# Edits to an antibody Fv modeled against an AsnC family transcriptional regulator

Target, an AsnC family transcriptional regulator from Chloroflexota (possibly a single domain): MSVKAFILITTKVGKSREVLSRLSEIDSIEAVDSVLGPYDIIAIARANDVNSIGDLVPSMIHPIDGVDRTTTCLSVQKD

Starting Fv: VH: EVQLVQSGAEVKKPGASVKVSCKASGYTFTTFFLYWVRQAPGQGLEWIGEILPYDGFTNFNEKFKSRATLTVDTSTSTAYLELSSLRSEDTAVYYCARFGKGFYWGQGTLVTVSS VL: DIQMTQSPSSLSASVGDRVTITCKASQNVYLYLAWFQQKPGKAPKGLIYSASTLQSGVPSRFSGSGSGTDFTLTISSLQPEDFATYYCQQGLTPPLTFGQGTKVEIK

Here is the predicted structure of the unmutated complex.
């Protein structure tokens, strides 16, 4: 059984396309989209457990140059 | 299957330029950075730079920034490295690579710079 | 620039041996660490990315571990085809940098 999360990301000015591309290189990120609204990017992550999602953000997402803020929304919906 | 197929070996004189091609297949060319790396004979690997085919964004190792140009042709899924003002120390095998969700390398292009 | 230092520079081992190679980054690279295999006259081949993720098609005797600055590649049971040079590479901060390589020789 896997865990799915929506990671809502704001980026520094002028960095959204680069951040989008870096996110798409991460194995546990299965989709990324540029969005209009209070966030710049929504990423869909999938991992084996909640702790793996929790580790993904500080270990792989925040280190990307241009990432400003993130909000992680765990999916409670079954596949 | 991801494949990166590079152009053939080149022999150049000091001061000339070389342009190496890398044709990509098996993935969506525009969504991944394409990287250029070189390896001098008997030595380790050295990153030259990267290009994002979607919009042409590039990033370079400062060592090469003044002499290297990275371009793409998205209609043919082909990336190019051009290195100008060649010196003998530029003799190396030049690789293109795609990293992320698996790491894939081209077969390499030997560039020899000699008088 | 982030320096990547591998240990050992070379080793000799017998078929069936457990081999470990270490890689140390001069700065925190989080999980942005890859391992490559290169045989003489050939392009590098990806083995491990994101510190511990096995690339598709790579035998399960290869494994990677570590995070931050200290990383290890392990070959659980060395095979004759594993004679090669192994490199680590950090993928976080440009310029992307490689370790100096570890040559594995099989008796």
């Amino acid at each position: 059984m896997s865990v799915k999360a929506f990671i809502l990301i704001t980026t520094k000015v002028g960095k959204s396309r680069e951040v989008l591309s870096r996110l798409s290189e991460i194995d546990s990120i299965e989709a990324v989209d540029s969005v209009l609204g209070p966030y710049d990017i929504i990423a869909i992550a999938r991992a084996n457990d909640v702790n793996s999602i929790g580790d993904l953000v500080p270990s792989m997402i925040h280190p990307i140059d241009g990432v400003d803020r993130t909000t992680t929304c765990l999916s409670v919906q079954k596949d | 299957e991801v494949q990166l197929v590079q152009s053939g070996a080149e022999v150049k004189k000091p001061g000339a330029s070389v342009k190496v091609s890398c044709k990509a297949s098996g993935y969506t060319f525009t969504t991944f950075f394409l990287y250029w790396v070189r390896q001098a004979p008997g030595q380790g690997l050295e990153w030259i730079g990267e290009i994002l085919p979607y919009d042409g964004f590039t990033n370079f190792n400062e060592k090469f920034k003044s002499r290297a140009t990275l371009t793409v042709d998205t209609s043919t899924s082909t990336a190019y490295l051009e290195l100008s003002s060649l010196r003998s120390e530029d003799t190396a095998v030049y690789y293109c690579a795609r990293f992320g969700k698996g790491f894939y390398w081209g077969q390499g292009t030997l560039v020899t710079v000699s008088s | 620039d982030i320096q990547m230092t591998q240990s050992p520079s070379s080793l000799s081992a017998s078929v069936g041996d457990r081999v470990t190679i270490t890689c140390k980054a001069s700065q925190n690279v989080y999980l942005y660490l890859a391992w490559f295999q290169q045989k003489p006259g050939k392009a590098p081949k990806g083995l491990i990315y994101s510190a511990s993720t096995l690339q598709s098609g790579v035998p399960s005797r290869f494994s990677g571990s570590g995070s931050g600055t200290d990383f290890t590649l392990t070959i659980s049971s060395l095979q004759p085809e594993d004679f090669a040079t192994y490199y680590c590479q950090q993928g976080l901060t440009p310029p992307l940098t490689f370790g100096q390589g570890t040559k594995v020789e099989i008796k």

The site comprised a helical stretch from R17 to E25, the following loop around D27, and a second patch from P58 to I64. Binder residues carry H: or L: for the heavy or light chain and are numbered sequentially along each; target residues have no prefix. The parent is the best design at each step. All structures and binding effects were computed, and none is an experimental finding.

## 1. H:E50R

Put simply, H:E50R made the binder stick more tightly in the model. This CDR-H2 position traded a salt bridge with R22 for one with E18. R22, now near a like charge, lost its hydrogen bond to H:Y35 but gained others to the L:G91 and L:L92 backbone, which may have contributed to the gain. The variant became the parent.

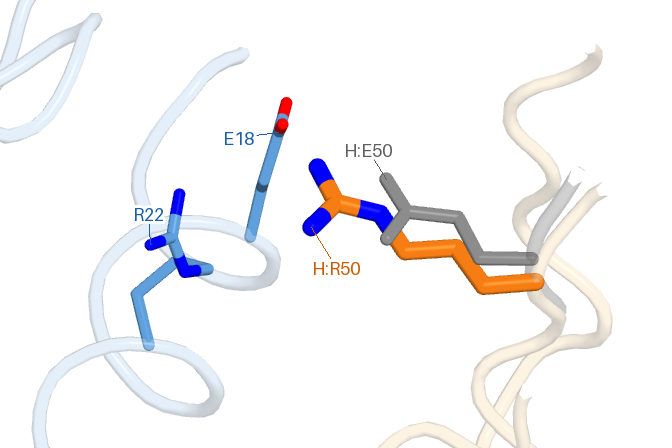
H:E50R with target E18 and R22; close-ups show old side chains in gray, new ones in orange and target residues in blue. Only one of the repeated predictions is pictured each time, with dashes for its possible hydrogen bonds; only those that persist from model to model count as bonds in the text.

## 2. L:Y30K + L:S50W

With L:Y30K + L:S50W, the binder was predicted to hold the target far less firmly. In CDR-L1, packing on S59 and P63 gave way to a salt bridge with D65, while the CDR-L2 tryptophan lay against E25. The pose shifted, possibly to fit that bulk, and the H:Y35–E25 hydrogen bond and H:F33–R22 packing were lost. The parent was kept.

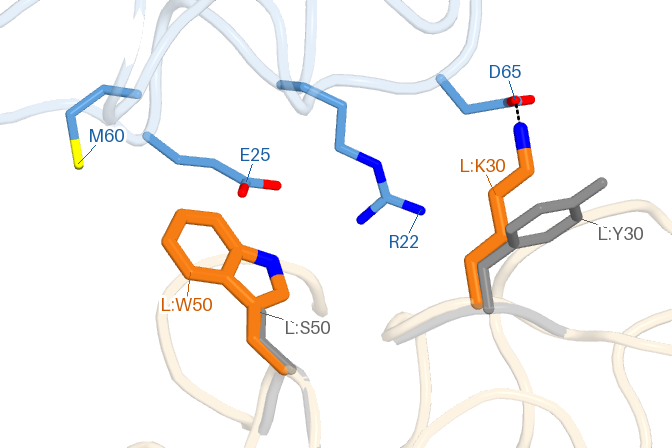
L:Y30K + L:S50W with R22, E25, M60 and D65, the old binder overlaid on the new pose.

## 3. H:K101R + L:L92M

The model suggested that H:K101R + L:L92M left affinity much lower. In CDR-H3, arginine kept the lysine's hydrogen bonds to the S24, E25 and I29 backbone and added one to I26. In CDR-L3, methionine still touched P63 but lost the backbone bond to R22. These modest changes did not explain so large a drop, and both edits were discarded.

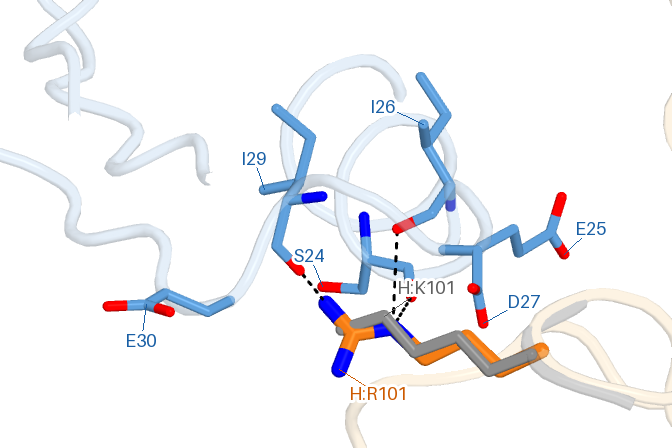
H:K101R with S24, E25, I26, D27, I29 and E30.

## 4. L:Y32M + L:T53K

Modeling suggested that, upon L:Y32M + L:T53K, the binder lost much of its affinity. The CDR-L1 tyrosine had packed on M60 and hydrogen-bonded to its backbone; methionine kept only the packing. The CDR-L2 lysine gained a salt bridge with D27 and a hydrogen bond to S28, apparently without compensating. Neither edit was kept.

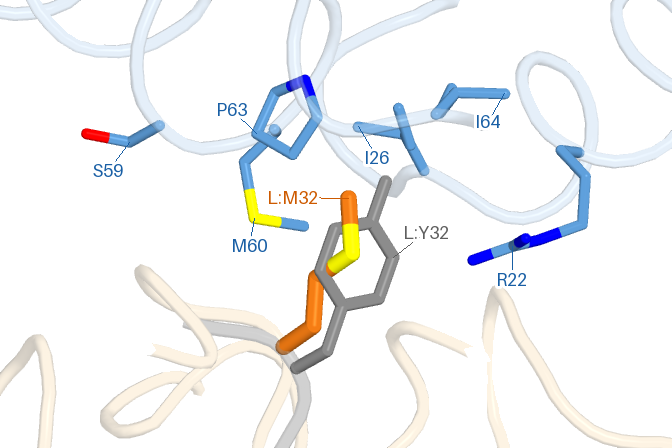
L:Y32M with R22, I26, S59, M60, P63 and I64.

## 5. H:L52N + L:Y32V

H:L52N + L:Y32V made predicted binding far weaker. The variant could not be placed reliably on the target, so its contacts were unknown. It lacked both the CDR-H2 leucine that had rested on S21 and the tyrosine at M60, and either loss could have mattered. The parent stood.

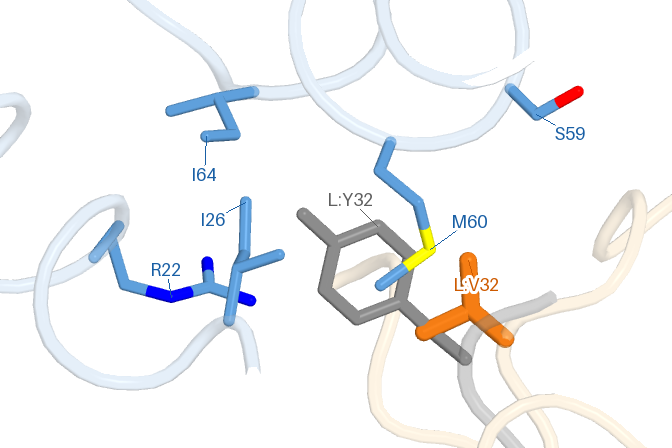
L:Y32V with R22, I26, S59, M60 and I64, the variant overlaid on the earlier pose.

## 6. H:Y54D + L:L31W

With H:Y54D + L:L31W, the modeled binder held the target about as firmly as the parent. Neither residue at H:54 in CDR-H2 made a lasting contact. The CDR-L1 tryptophan kept the packing on S59 and M60, reached D55 and added a backbone hydrogen bond with S59. The extra contacts brought no net gain, and the parent was retained.

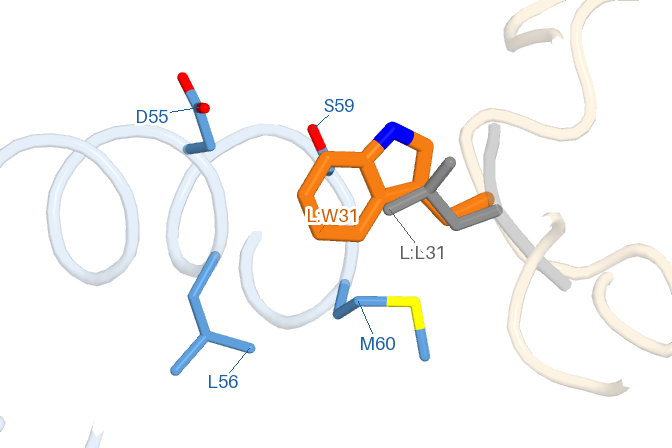
L:L31W with D55, L56, S59 and M60.

## 7. H:F32L + H:F57L

The model suggested that H:F32L + H:F57L left affinity higher than before. In CDR-H1, H:32 moved its packing from E25 to S24, while H:57 in CDR-H2 stayed against E18. Smaller side chains may have fitted this polar helix better, although neither edit was tested alone. Both were carried forward.

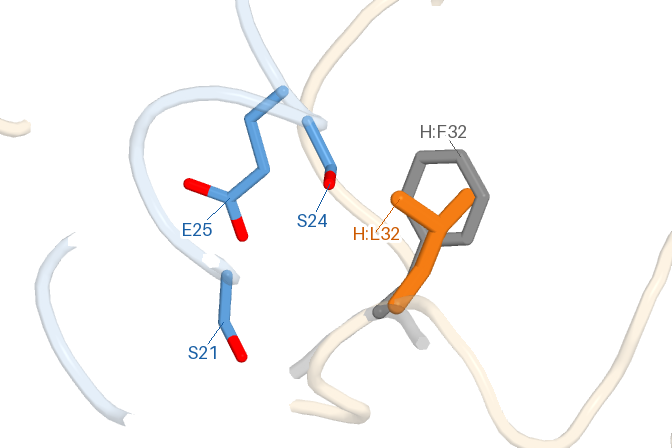
H:F32L with S21, S24 and E25.

## 8. H:T31I + L:Y32G

Upon H:T31I + L:Y32G, the binder lost much of its predicted affinity, and no reliable pose emerged. H:T31 in CDR-H1 had only grazed S24, whereas glycine removed the entire side chain that engaged M60, making it the likelier cause. The variant was dropped.

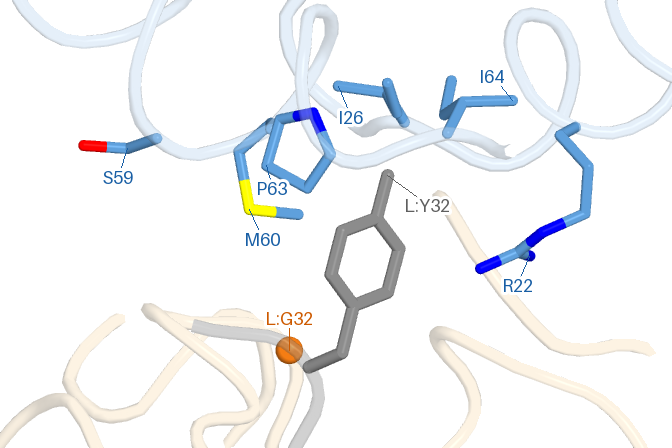
L:Y32G with R22, I26, S59, M60, P63 and I64.

## 9. L:Y32P

Put simply, L:Y32P alone made the binder stick far less tightly in the model. Its placement was again uncertain. Proline may have distorted the loop, but like methionine, valine and glycine it also lacked the ring and hydroxyl, suggesting that the tyrosine anchored the binder at M60. The parent remained.

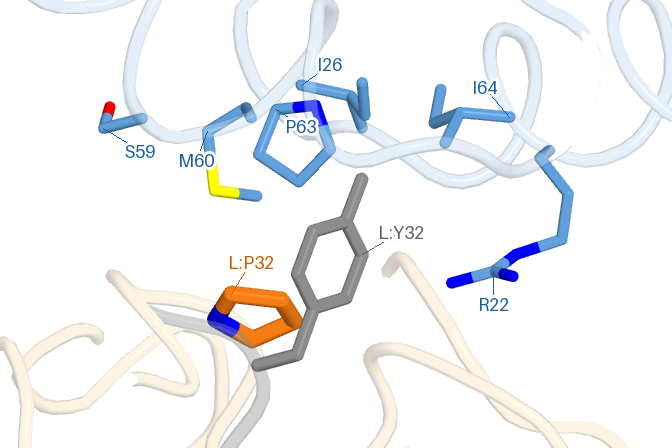
L:Y32P with R22, I26, S59, M60, P63 and I64.

## 10. H:K101M + L:Y49H

With H:K101M + L:Y49H, the binder was expected to hold the target much less firmly. Methionine, having no amine to offer backbone carbonyls, lost the lysine's hydrogen bonds and only brushed S24 and E25. At framework position L:49, histidine still packed on D27 but lost the tyrosine's hydrogen bond. Both edits thus stripped polar contacts from the same region, and neither was kept.

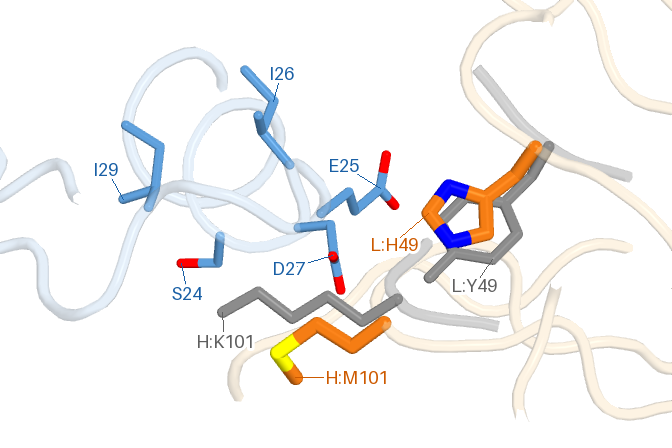
H:K101M + L:Y49H with S24, E25, I26, D27 and I29.

## 11. L:Y30L + L:G91D

The model put affinity far lower after L:Y30L + L:G91D. Leucine preserved the packing on S59 and P63. The CDR-L3 aspartate kept the backbone bond to R22 but sat near E25, so charge repulsion was a plausible cause. The H:K101–S24 hydrogen bond and L:L92–P63 packing also disappeared. The parent was unchanged.

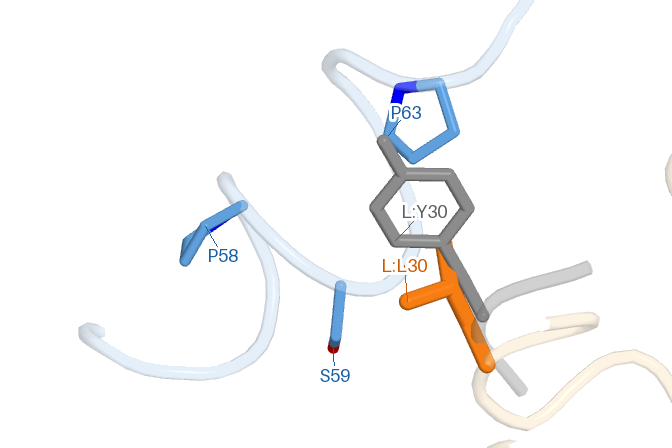
L:Y30L with P58, S59 and P63.

## 12. L:Y30S

Modeling suggested that, upon L:Y30S, the binder roughly retained its affinity. Serine touched P63 but not S59, and H:L32 picked up E25. The ring thus seemed dispensable, pointing toward the partner edits in variants 2 and 11, though not proving them responsible. The edit was not adopted.

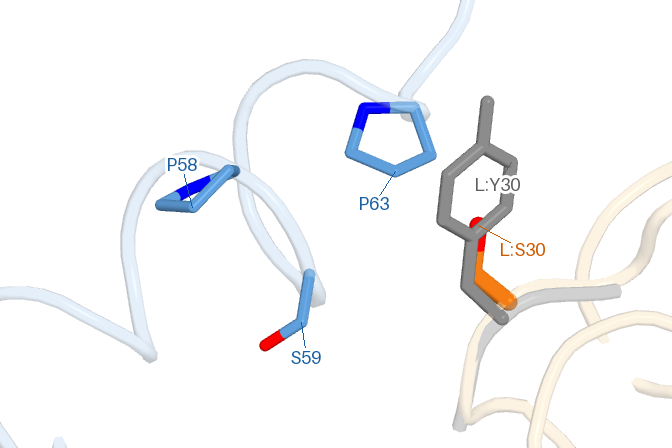
L:Y30S with P58, S59 and P63.

## 13. L:G91S

L:G91S left the binder sticking about as before in the model. The backbone bond to R22 persisted. A small neutral side chain therefore appeared to fit, consistent with charge or size being the difficulty for aspartate. The parent kept its glycine.

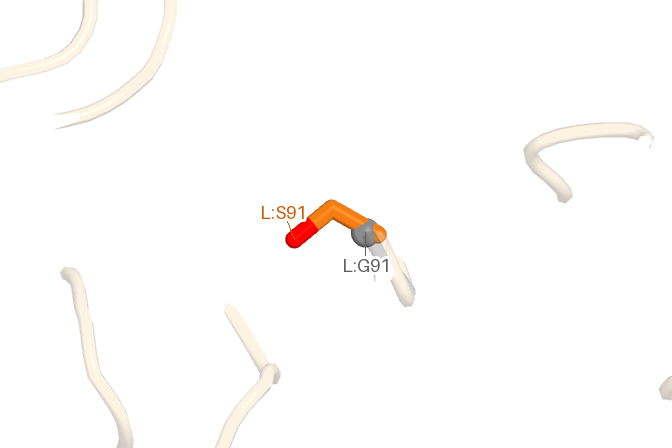
L:G91S, with no target residue near enough to be drawn.

## 14. H:L57Q + H:F99H

With H:L57Q + H:F99H, the binder was predicted to hold the target more firmly. Glutamine largely withdrew from E18, while the CDR-H3 histidine packed on E25, which phenylalanine had scarcely reached. H:L52 moved from S21 to R17 and L:T53 met D27, but H:L32 left S24 and H:K101 lost its hydrogen bond there. Polar side chains may have better suited the two glutamates, though the edits were not separated. This variant became the parent.

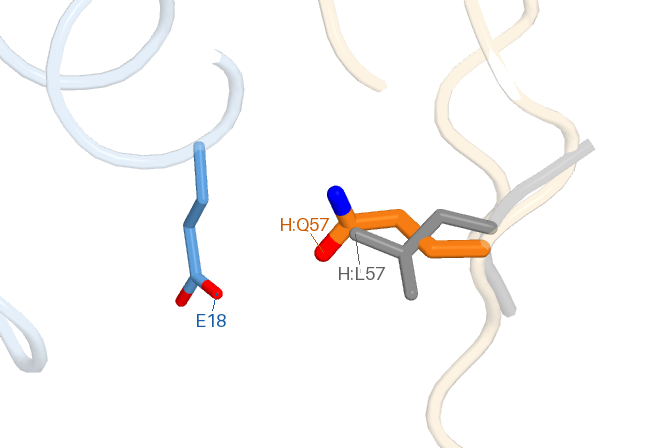
H:L57Q with E18, the old binder overlaid on the new pose.

## 15. H:T31L

The model suggested that H:T31L left affinity about where it was. Leucine added packing on L20 and S24 and kept the hydrogen bond to S21, which came from the binder's backbone and so did not need threonine. The edit was not carried forward.

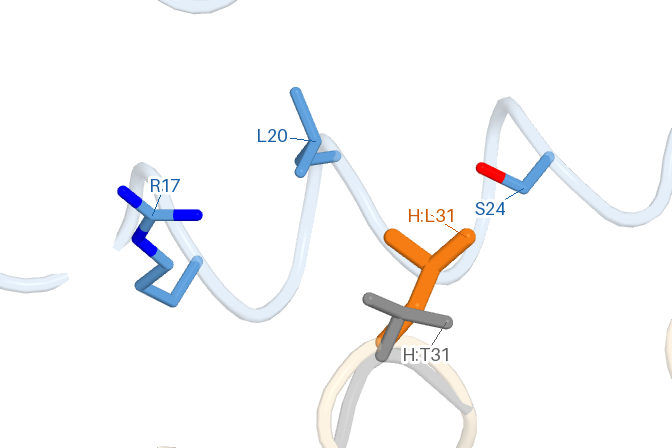
H:T31L with R17, L20 and S24.

## The final design and the target's preferences

Variant 14 was the best overall, combining H:F32L + H:E50R + H:F57Q + H:F99H. It had a confidently modeled interface and far stronger predicted binding than the start.

Final Fv: VH: EVQLVQSGAEVKKPGASVKVSCKASGYTFTTLFLYWVRQAPGQGLEWIGRILPYDGQTNFNEKFKSRATLTVDTSTSTAYLELSSLRSEDTAVYYCARHGKGFYWGQGTLVTVSS VL: DIQMTQSPSSLSASVGDRVTITCKASQNVYLYLAWFQQKPGKAPKGLIYSASTLQSGVPSRFSGSGSGTDFTLTISSLQPEDFATYYCQQGLTPPLTFGQGTKVEIK

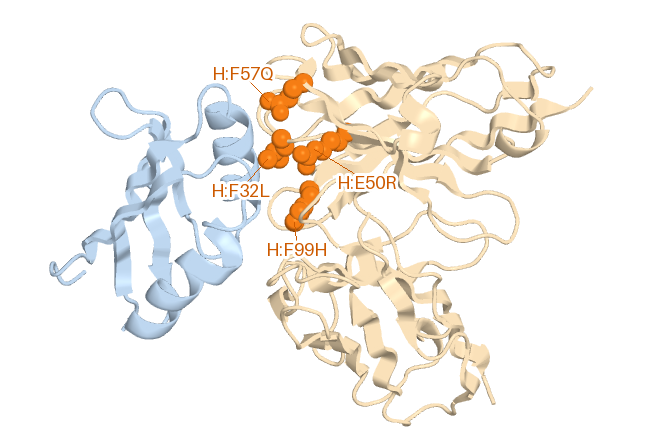
The final complex, with the target pale blue, the binder pale orange and side chains that differ from the start as orange spheres.

Along the first helix, the predictions favored arginine at H:50 to pair with E18, the only gain traced to a single edit. The CDR-L3 backbone bonded to R22, and H:F33 packed on E18, S21 and R22. Replacing phenylalanines with leucine at H:32, glutamine at H:57 and histidine at H:99 was favored within paired edits.

Elsewhere they favored keeping tyrosine at L:32 for M60, lysine at H:101 for the loop backbone around I29, and tyrosine at L:49 for D27, although the last two were changed only in pairs. L:30 tolerated serine, L:91 suited glycine or serine, and extra bulk at H:31 or L:31 brought no evident benefit. The results argued most clearly against replacing L:Y32, and more tentatively against an acid at L:91 or a bulky ring at L:50, both near E25.